# Mutating a nanobody against a Synechococcus excisionase family protein

The starting design is a 126-residue nanobody that meets its target, an excisionase family protein from an unclassified Synechococcus, with all three binding loops.

Target: MSTTTPGLWVSTQHMAELLGIHRVTLQRLKKGGFFRGGHHFRMANPLAPRSNTVWHQQGVLLRVDTP

Starting nanobody: QVQLQESGGGLVAAGGSLRLSCAASGNITIDNLMGWYRQAPGKERELVASIVGNIVLDYADSVKGRFTISRDNAKNTVYLAMASLKPEDTAVYYCAAADPNSDEYIYDDEKTYDYWGQGTQVTVSS

Modelled complex:
Amino acid sequence: MSTTTPGLWVSTQHMAELLGIHRVTLQRLKKGGFFRGGHHFRMANPLAPRSNTVWHQQGVLLRVDTP
Amino acid sequence: QVQLQESGGGLVAAGGSLRLSCAASGNITIDNLMGWYRQAPGKERELVASIVGNIVLDYADSVKGRFTISRDNAKNTVYLAMASLKPEDTAVYYCAAADPNSDEYIYDDEKTYDYWGQGTQVTVSS
Repeated sequence: MSTTTPGLWVSTQHMAELLGIHRVTLQRLKKGGFFRGGHHFRMANPLAPRSNTVWHQQGVLLRVDTP
Repeated sequence: QVQLQESGGGLVAAGGSLRLSCAASGNITIDNLMGWYRQAPGKERELVASIVGNIVLDYADSVKGRFTISRDNAKNTVYLAMASLKPEDTAVYYCAAADPNSDEYIYDDEKTYDYWGQGTQVTVSS
């Protein structure tokens, strides 16, 4: 498993619930470049690019708290 | 279709406060990206603040600490609370929203915002 950014990594649904937005809104922000790949989100299995996206809970919370 | 109507502008002395409101109608939800822009005479329009849901995405550096964007989802209304106003804040303020069917939100790119209000004038006197 990757250890580049330690801490809790959660599903897209879980992250959206923590942020109080719909899952699709989180995806629109990701596609628009608000979050940084490898830092705020990654593939659950980096060797399998079709794996689910997981989100660094504290990294995302910090990003949205620091506009 | 989406319609946006700003209100709350006016003349205020430097150091004063105003609260702008943007009432949204049509097919708009908490998931629409919303923003406040301003344009002073002879200048390009600039992003002041942007929000989606209750998440503030950005403030212009010139307004950080003085302006607060917020949202009342029950009323489909976005606010811009402006405090410690300066003459440099004099501008027409526009409310803007991204199309509900957008695939991506680039919050600081004007092209992301499809709907615009008519604007409300804020004039700050010294």

Numbering is sequential along each chain, without an antibody scheme. In CDR1, Asp31 hydrogen-bonds to the target's His22 and Thr25. CDR2 covers a hydrophobic patch that includes the target's Leu19, Leu29, Phe34 and Val64. CDR3 runs past the target's Arg28, Lys31 and Gly32, hydrogen-bonding to Arg28 through its backbone.

All structures and binding changes here are computer predictions, not lab measurements. Each mutant is built on the running best and compared with it. Mutated positions belong to the nanobody, and the residues they touch belong to the target.

## Asp31Glu, Val56Ile, Asp58Val, Ala98Ser

Q: Asp31 hydrogen-bonds to His22 and Thr25, Val56 touches Pro67, Asp58 grazes it, and Ala98 has no stable contact. What do these mutations do?

A: They are predicted to improve binding and become part of the running best. The longer Glu31 still bonds to the target's His22 backbone and Thr25, and also reaches Ile21. That may help, though it isn't tested alone; the other positions keep their contacts.

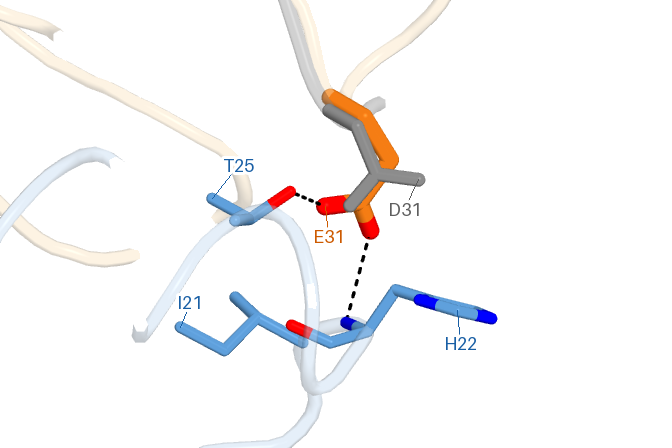
Asp31Glu beside Ile21, His22 and Thr25, with the old side chain gray, the new one orange and target residues blue. Throughout, dashed lines are the polar contacts of just the one model drawn; the discussion ignores those that don't recur across predictions.

## Ser102Asp, Ile106Leu, Tyr107Ser

Q: Ser102's backbone bonds to Arg28, Ile106 rests on Gly32, and Tyr107 meets Phe34. How does this mutant fare?

A: Computed binding goes down sharply, and the nanobody cannot be placed reliably. Losing the aromatic ring beside the target's Phe34 is one possible cause.

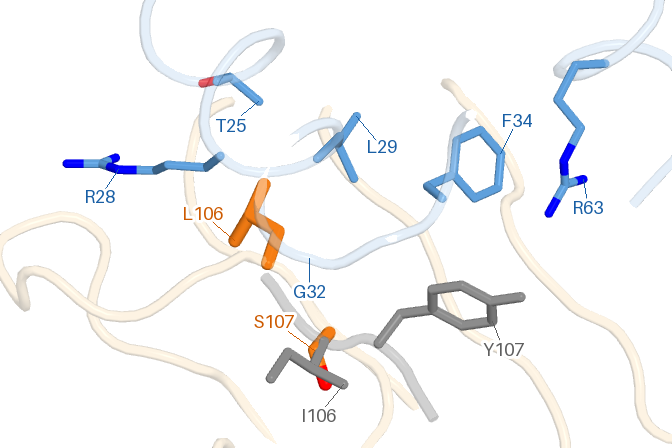
Ile106Leu and Tyr107Ser overlaid on the earlier pose, near target Gly32 and Phe34.

## Gly53Leu, Ile56Asn, Asp103Ser

Q: Gly53 brushes Ile21, Ile56 touches Pro67, and Asp103 skims Arg28 and Lys31. What follows from replacing them?

A: The predicted effect is strongly negative, with no trustworthy arrangement. Leucine may crowd the glycine's spot, while asparagine brings polarity to a greasy surface.

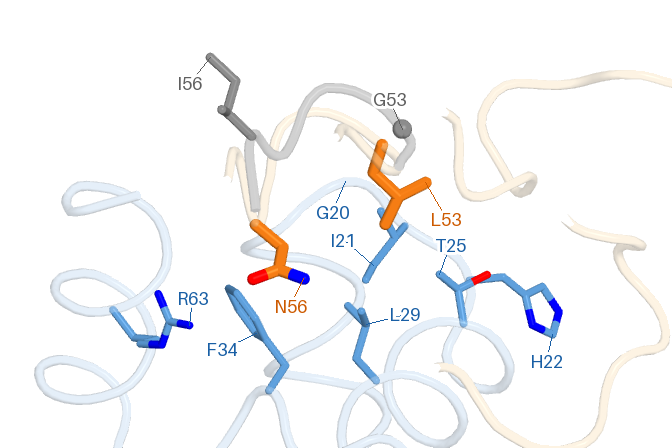
Ile56Asn and Gly53Leu overlaid on the earlier pose, near target Ile21, Leu29 and Phe34.

## Gly53Leu, Ile106Phe

Q: What happens with more bulk at Gly53, near Ile21, and at Ile106, against Gly32?

A: The mutant is predicted to bind much worse, and its position is uncertain. Either side chain could be too large for its site.

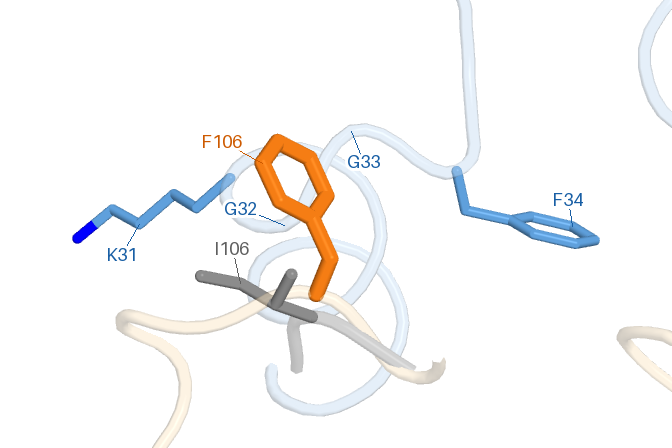
Ile106Phe overlaid on the earlier pose, near target Lys31, Gly32 and Phe34.

## Glu31Arg, Ile56Pro, Asp103Ser, Ile106Leu

Q: Glu31 bonds to His22 and Thr25, Ile56 meets Pro67, Asp103 skims Arg28 and Lys31, and Ile106 touches Gly32. What is the combined effect?

A: Computed binding drops steeply, leaving no dependable pose. Arginine cannot accept hydrogen bonds as glutamate does, and proline may distort CDR2.

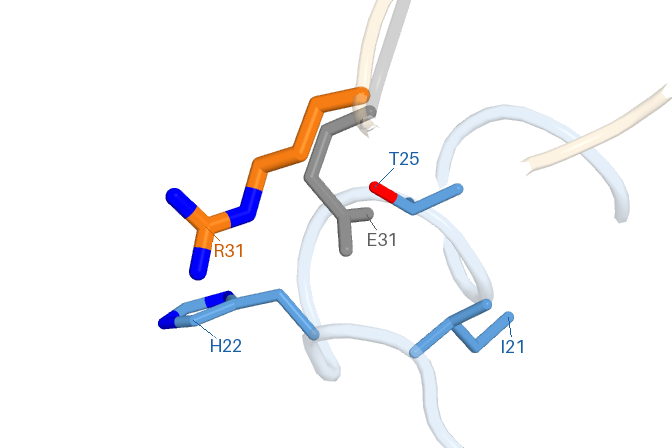
Glu31Arg overlaid on the earlier pose, beside target Ile21, His22 and Thr25.

## Val52Trp, Gly53Val

Q: Val52 sits against Thr25 and Leu29, and Gly53 brushes Ile21. How do larger residues do here?

A: They are predicted to impair binding severely, and no clear complex emerges. This stretch of CDR2 probably has too little room for both.

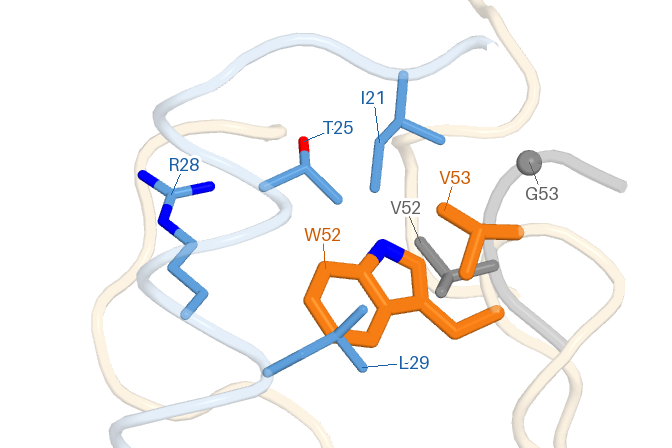
Val52Trp and Gly53Val near target Ile21, Thr25 and Leu29.

## Ser102Ala, Thr112Ser

Q: Ser102 bonds to Arg28 through its backbone, while Thr112 has no lasting contact. What does trimming both do?

A: Computed binding goes up, making this the running best. Ala102 keeps the backbone bond, which needs no hydroxyl, and Ser112 stays off the interface. The nanobody's Tyr105 gains a hydrogen bond to the target's Arg28, perhaps because the loop settles differently.

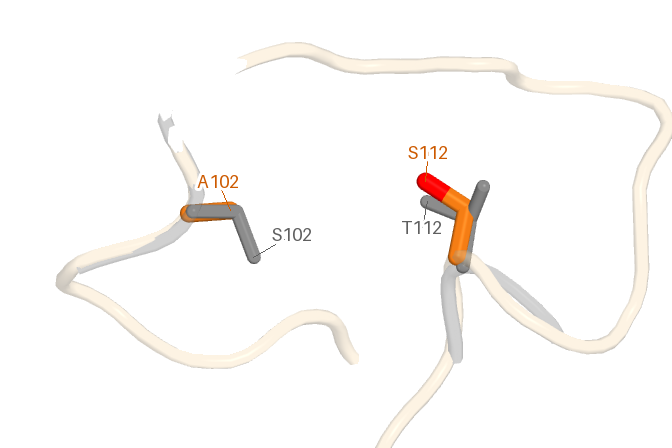
Ser102Ala and Thr112Ser, with no target residue close enough to draw.

## Leu57Arg, Pro100Asp, Tyr107Met

Q: Leu57 touches Leu29 and Phe34, Pro100's backbone bonds to Arg28, and Tyr107 meets Phe34. Where do these mutations lead?

A: The mutant is predicted to bind better and takes over as the running best. Arg57 only grazes the target's Phe34, while flexible Met107 reaches both Leu29 and Phe34. The nanobody's Ile56 leaves Pro67 for the target's Leu19, Leu29 and Phe34. Asp100 keeps the backbone bond.

The repacking of this hydrophobic patch plausibly outweighs the loss of Ile55's contact with the target's Ile21 and of Tyr105's recently gained bond. No single mutation can be credited.

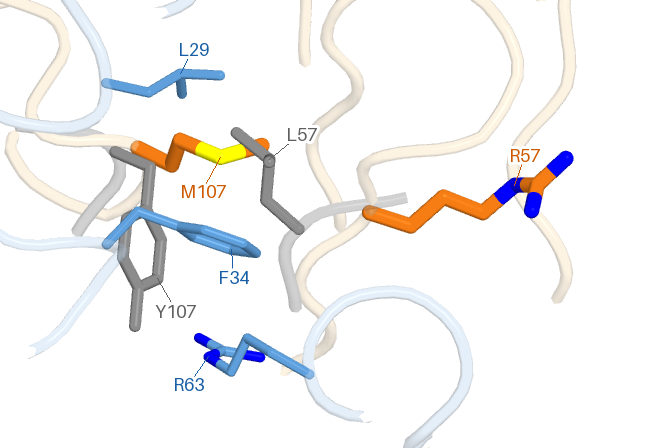
Leu57Arg and Tyr107Met near target Leu29, Phe34 and Arg63.

## Gly53Ile, Ile55Thr, Tyr105Phe

Q: Gly53 brushes Ile21, Ile55 covers Leu19 and Val64, and Tyr105 lies along Thr25, Arg28 and Leu29. What does this set do?

A: Its predicted effect is heavily negative, with no reliable placement. Crowding at 53 and polarity at 55 are both plausible causes.

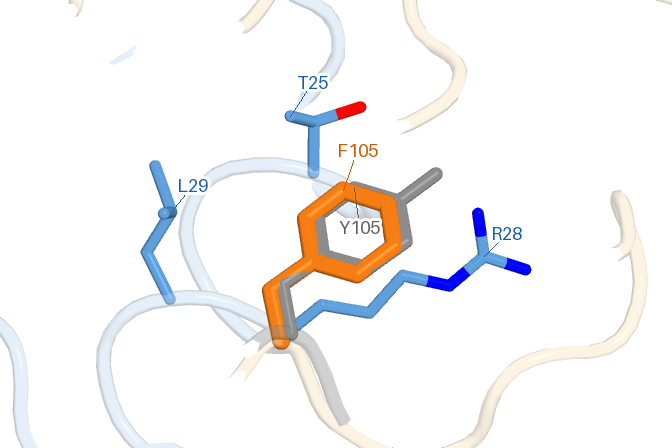
Tyr105Phe beside target Thr25, Arg28 and Leu29.

## Glu31Asp, Ile55Pro, Ala102Glu, Glu104Asp

Q: Glu31 bonds to His22 and Thr25, Ile55 covers Leu19 and Val64, Ala102's backbone holds Arg28, and Glu104 touches Lys31. How do the replacements compare?

A: Computed binding falls a long way. Asp31 loses the target's Ile21, Pro55 loses Leu19, and the nanobody's Asp103 loses the salt bridge it makes with Lys31 in the running best. Positions 102 and 104 keep their contacts, so the reduced hydrophobic cover is a likely contributor.

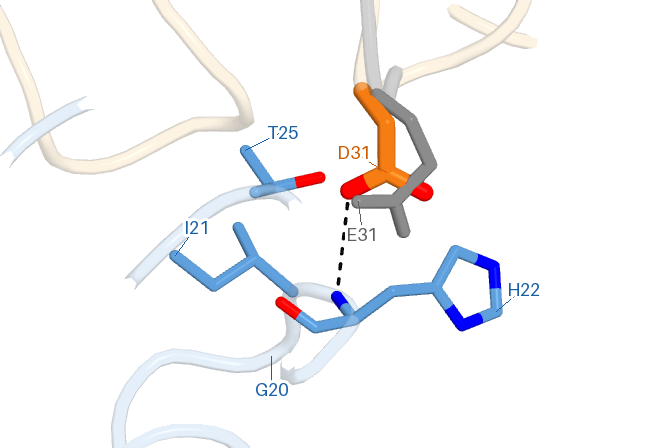
Glu31Asp beside target Ile21, His22 and Thr25.

## Gly53Ser, Ile55Val, Tyr105Thr

Q: Gly53 is near Ile21, Ile55 meets Leu19 and Val64, and Tyr105 spans Thr25, Arg28 and Leu29. What comes of these swaps?

A: The mutant is predicted to bind far worse. Ser53 makes only glancing contact, Val55 shifts to the target's Ile21, and Thr105 no longer reaches Thr25. The nanobody's Ile56 also loses Leu19. The smaller residues at 55 and 105 probably leave gaps.

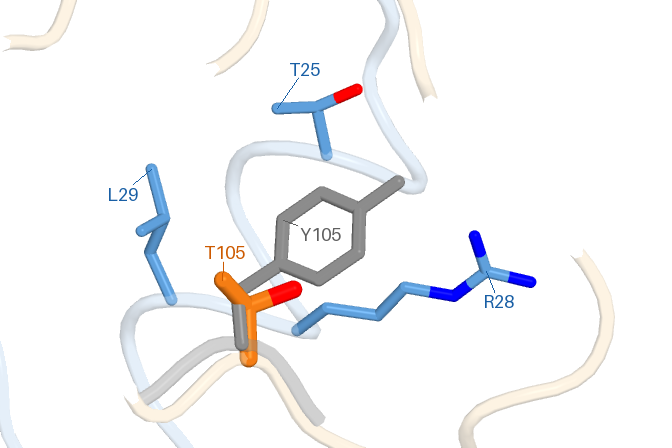
Tyr105Thr beside target Thr25, Arg28 and Leu29.

## Val52Ile, Ile56Val, Asp100Phe

Q: Val52 touches Leu29, Ile56 contacts Leu19, Leu29, Phe34 and Val64, and Asp100's backbone bonds to Arg28. What is the result?

A: Computed binding goes down substantially. Ile52 adds the target's Thr25 and Phe100 keeps the backbone bond, but Val56 loses Leu19 and Leu29. The nanobody's Tyr105 also slips off Leu29, suggesting that looser packing there is costly.

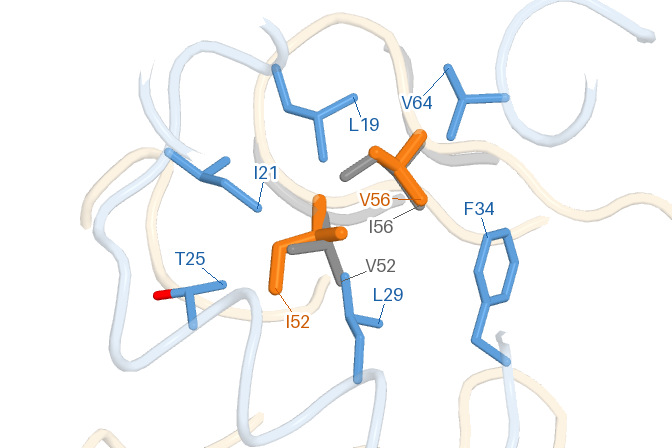
Ile56Val and Val52Ile among target Leu19, Thr25, Leu29, Phe34 and Val64.

## Asp103Ser, Tyr105Phe

Q: Asp103 forms a salt bridge with Lys31, and Tyr105 lies along Thr25, Arg28 and Leu29. What if the charge and the phenolic hydroxyl go?

A: Predicted binding is about unchanged, and the running best stays. Phe105 keeps tyrosine's contacts, including the backbone bond to the target's Arg28, while Ser103 gives up the salt bridge. Neither hydroxyl nor bridge seems essential, so earlier losses involving these mutations probably arose from their companions.

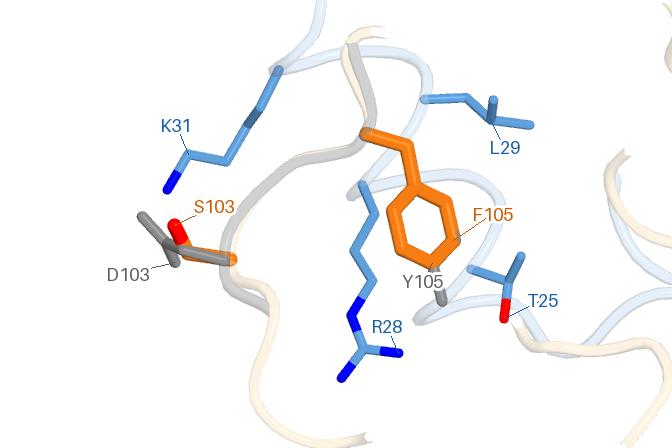
Tyr105Phe and Asp103Ser near target Thr25, Arg28, Leu29 and Lys31.

## Ile30His, Ile56Trp, Asp103Glu, Glu104Asn

Q: Ile30 grazes Gly20, Ile56 fills the patch around Leu29 and Phe34, and Asp103 and Glu104 meet Lys31. How does this combination do?

A: It is predicted to impair binding greatly, leaving the pose unresolved. Tryptophan may overfill the space that isoleucine occupies.

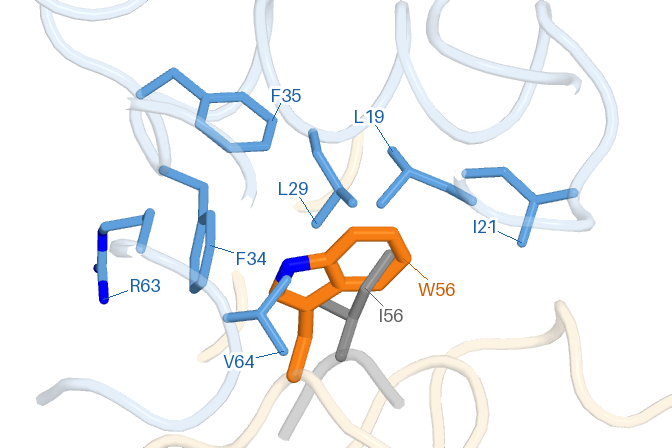
Ile56Trp among target Leu19, Leu29, Phe34 and Val64.

## Glu31Asp, Glu104Asp, Lys111Ala, Ser112Thr

Q: Glu31 touches Ile21, His22 and Thr25, and Glu104 touches Lys31; Lys111 and Ser112 lack stable contacts. What does shortening the acids, alongside these other mutations, do?

A: The predicted effect is negative. Asp31 keeps the hydrogen bonds but loses the target's Ile21, which the nanobody's Ile56 picks up. Asp104 still meets Lys31. These small shifts don't clearly explain the decline.

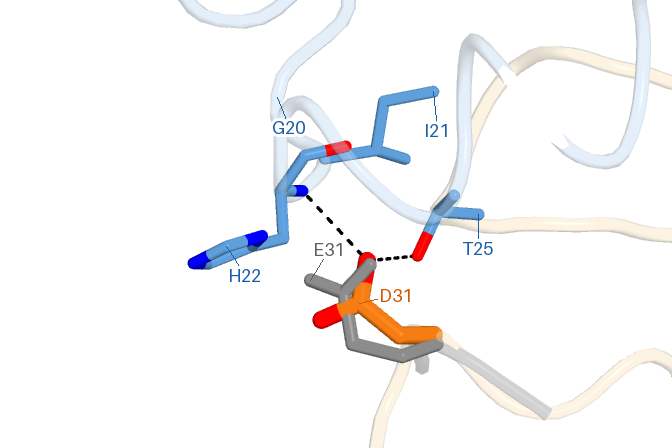
Glu31Asp near target Gly20, Ile21, His22 and Thr25.

## Ile30Asp, Ile55Lys

Q: Ile30 grazes Gly20, and Ile55 covers Leu19 and Val64. What happens when both become charged?

A: Computed binding plunges, and no convincing complex forms. Burying lysine against those nonpolar residues would be expensive, though Asp30 may share the blame.

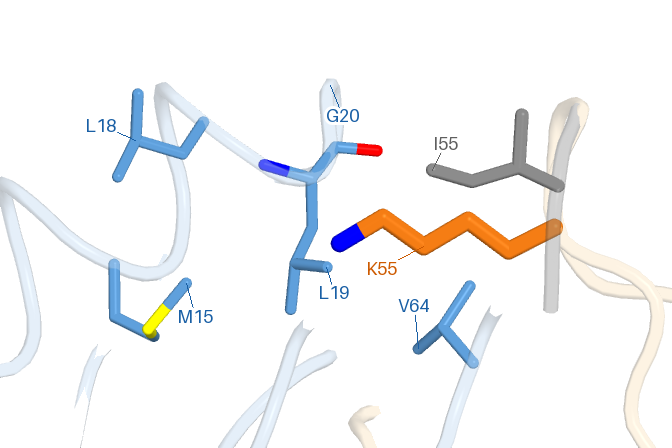
Ile55Lys overlaid on the earlier pose, near target Leu19, Gly20 and Val64.

## Ile30Asn, Ile56Asp, Tyr105Phe, Ile106Phe

Q: Ile30 skims Gly20, Ile56 sits in the hydrophobic patch, Tyr105 lies along Arg28, and Ile106 meets Gly32. What do these replacements bring?

A: The mutant is predicted to bind much worse, with no settled position. Phe105 is tolerated elsewhere, so a buried charge at 56 or bulk at 106 is more suspect.

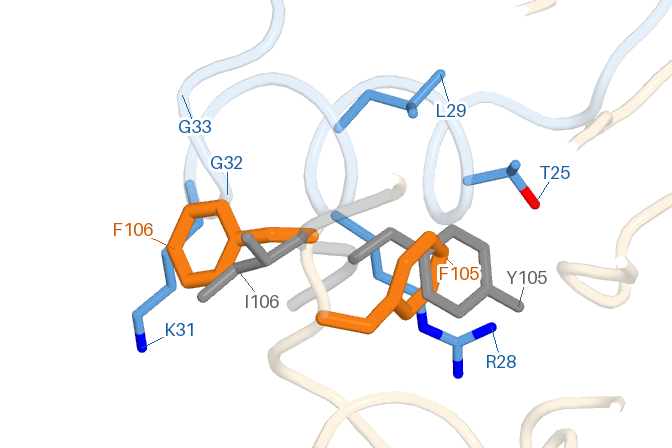
Tyr105Phe and Ile106Phe overlaid on the earlier pose, near target Arg28, Leu29 and Gly32.

## Asp103Pro, Glu104Ile, Tyr105Leu

Q: Asp103 and Glu104 meet Lys31, and Tyr105's backbone bonds to Arg28. How does rewriting this stretch turn out?

A: The predicted effect is strongly negative. The loop slips by one residue: Ile104 takes over the bond to the target's Arg28, and Leu105 displaces Ile106 from Gly32. Pro103 touches Lys31 without a salt bridge. The shifted loop, lacking its aromatic ring, probably fits less well.

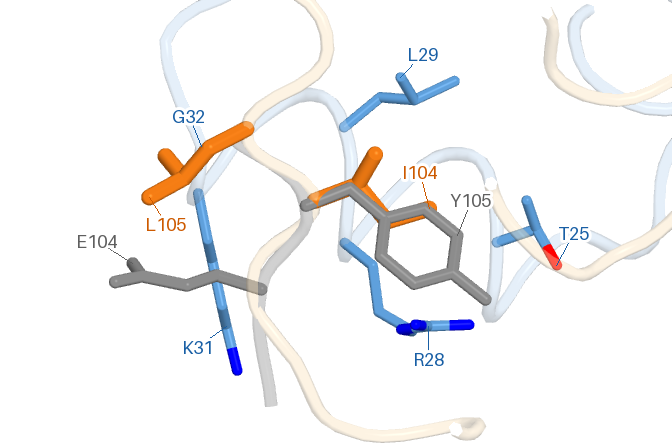
Glu104Ile and Tyr105Leu near target Arg28, Leu29, Lys31 and Gly32.

## What this target wants

The best design overall carries Asp31Glu, Val56Ile, Leu57Arg, Asp58Val, Ala98Ser, Pro100Asp, Ser102Ala, Tyr107Met and Thr112Ser. It is predicted to bind far better than the start, with a confidently modelled interface.

Final nanobody: QVQLQESGGGLVAAGGSLRLSCAASGNITIENLMGWYRQAPGKERELVASIVGNIIRVYADSVKGRFTISRDNAKNTVYLAMASLKPEDTAVYYCAASDDNADEYIMDDEKSYDYWGQGTQVTVSS

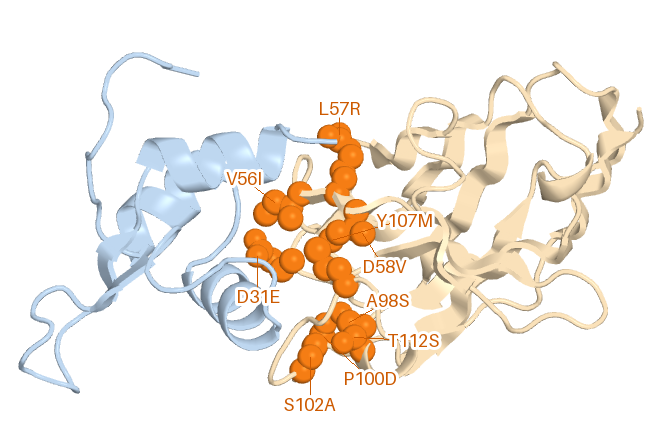
The final complex, with the target pale blue, the nanobody pale orange and side chains that differ from the start as orange spheres.

The predictions favor medium-sized hydrophobic side chains over the target's Leu19, Leu29, Phe34 and Val64, supplied by the nanobody's Val52, Ile55, Ile56, Val58 and Met107. They also favor glutamate at nanobody position 31, bonding to the target's His22 and Thr25 while reaching Ile21.

In CDR3, they favor backbone bonds from positions 100, 102 and 105 to the target's Arg28, an aromatic ring at 105, and isoleucine at 106 against the target's Gly32. The salt bridge from Asp103 appears optional.

Because the mutations come in groups, the cautions are inferences. The predictions favor keeping Gly53 and Ile30, and avoiding charge, polarity, proline or a change of size at 55 and 56.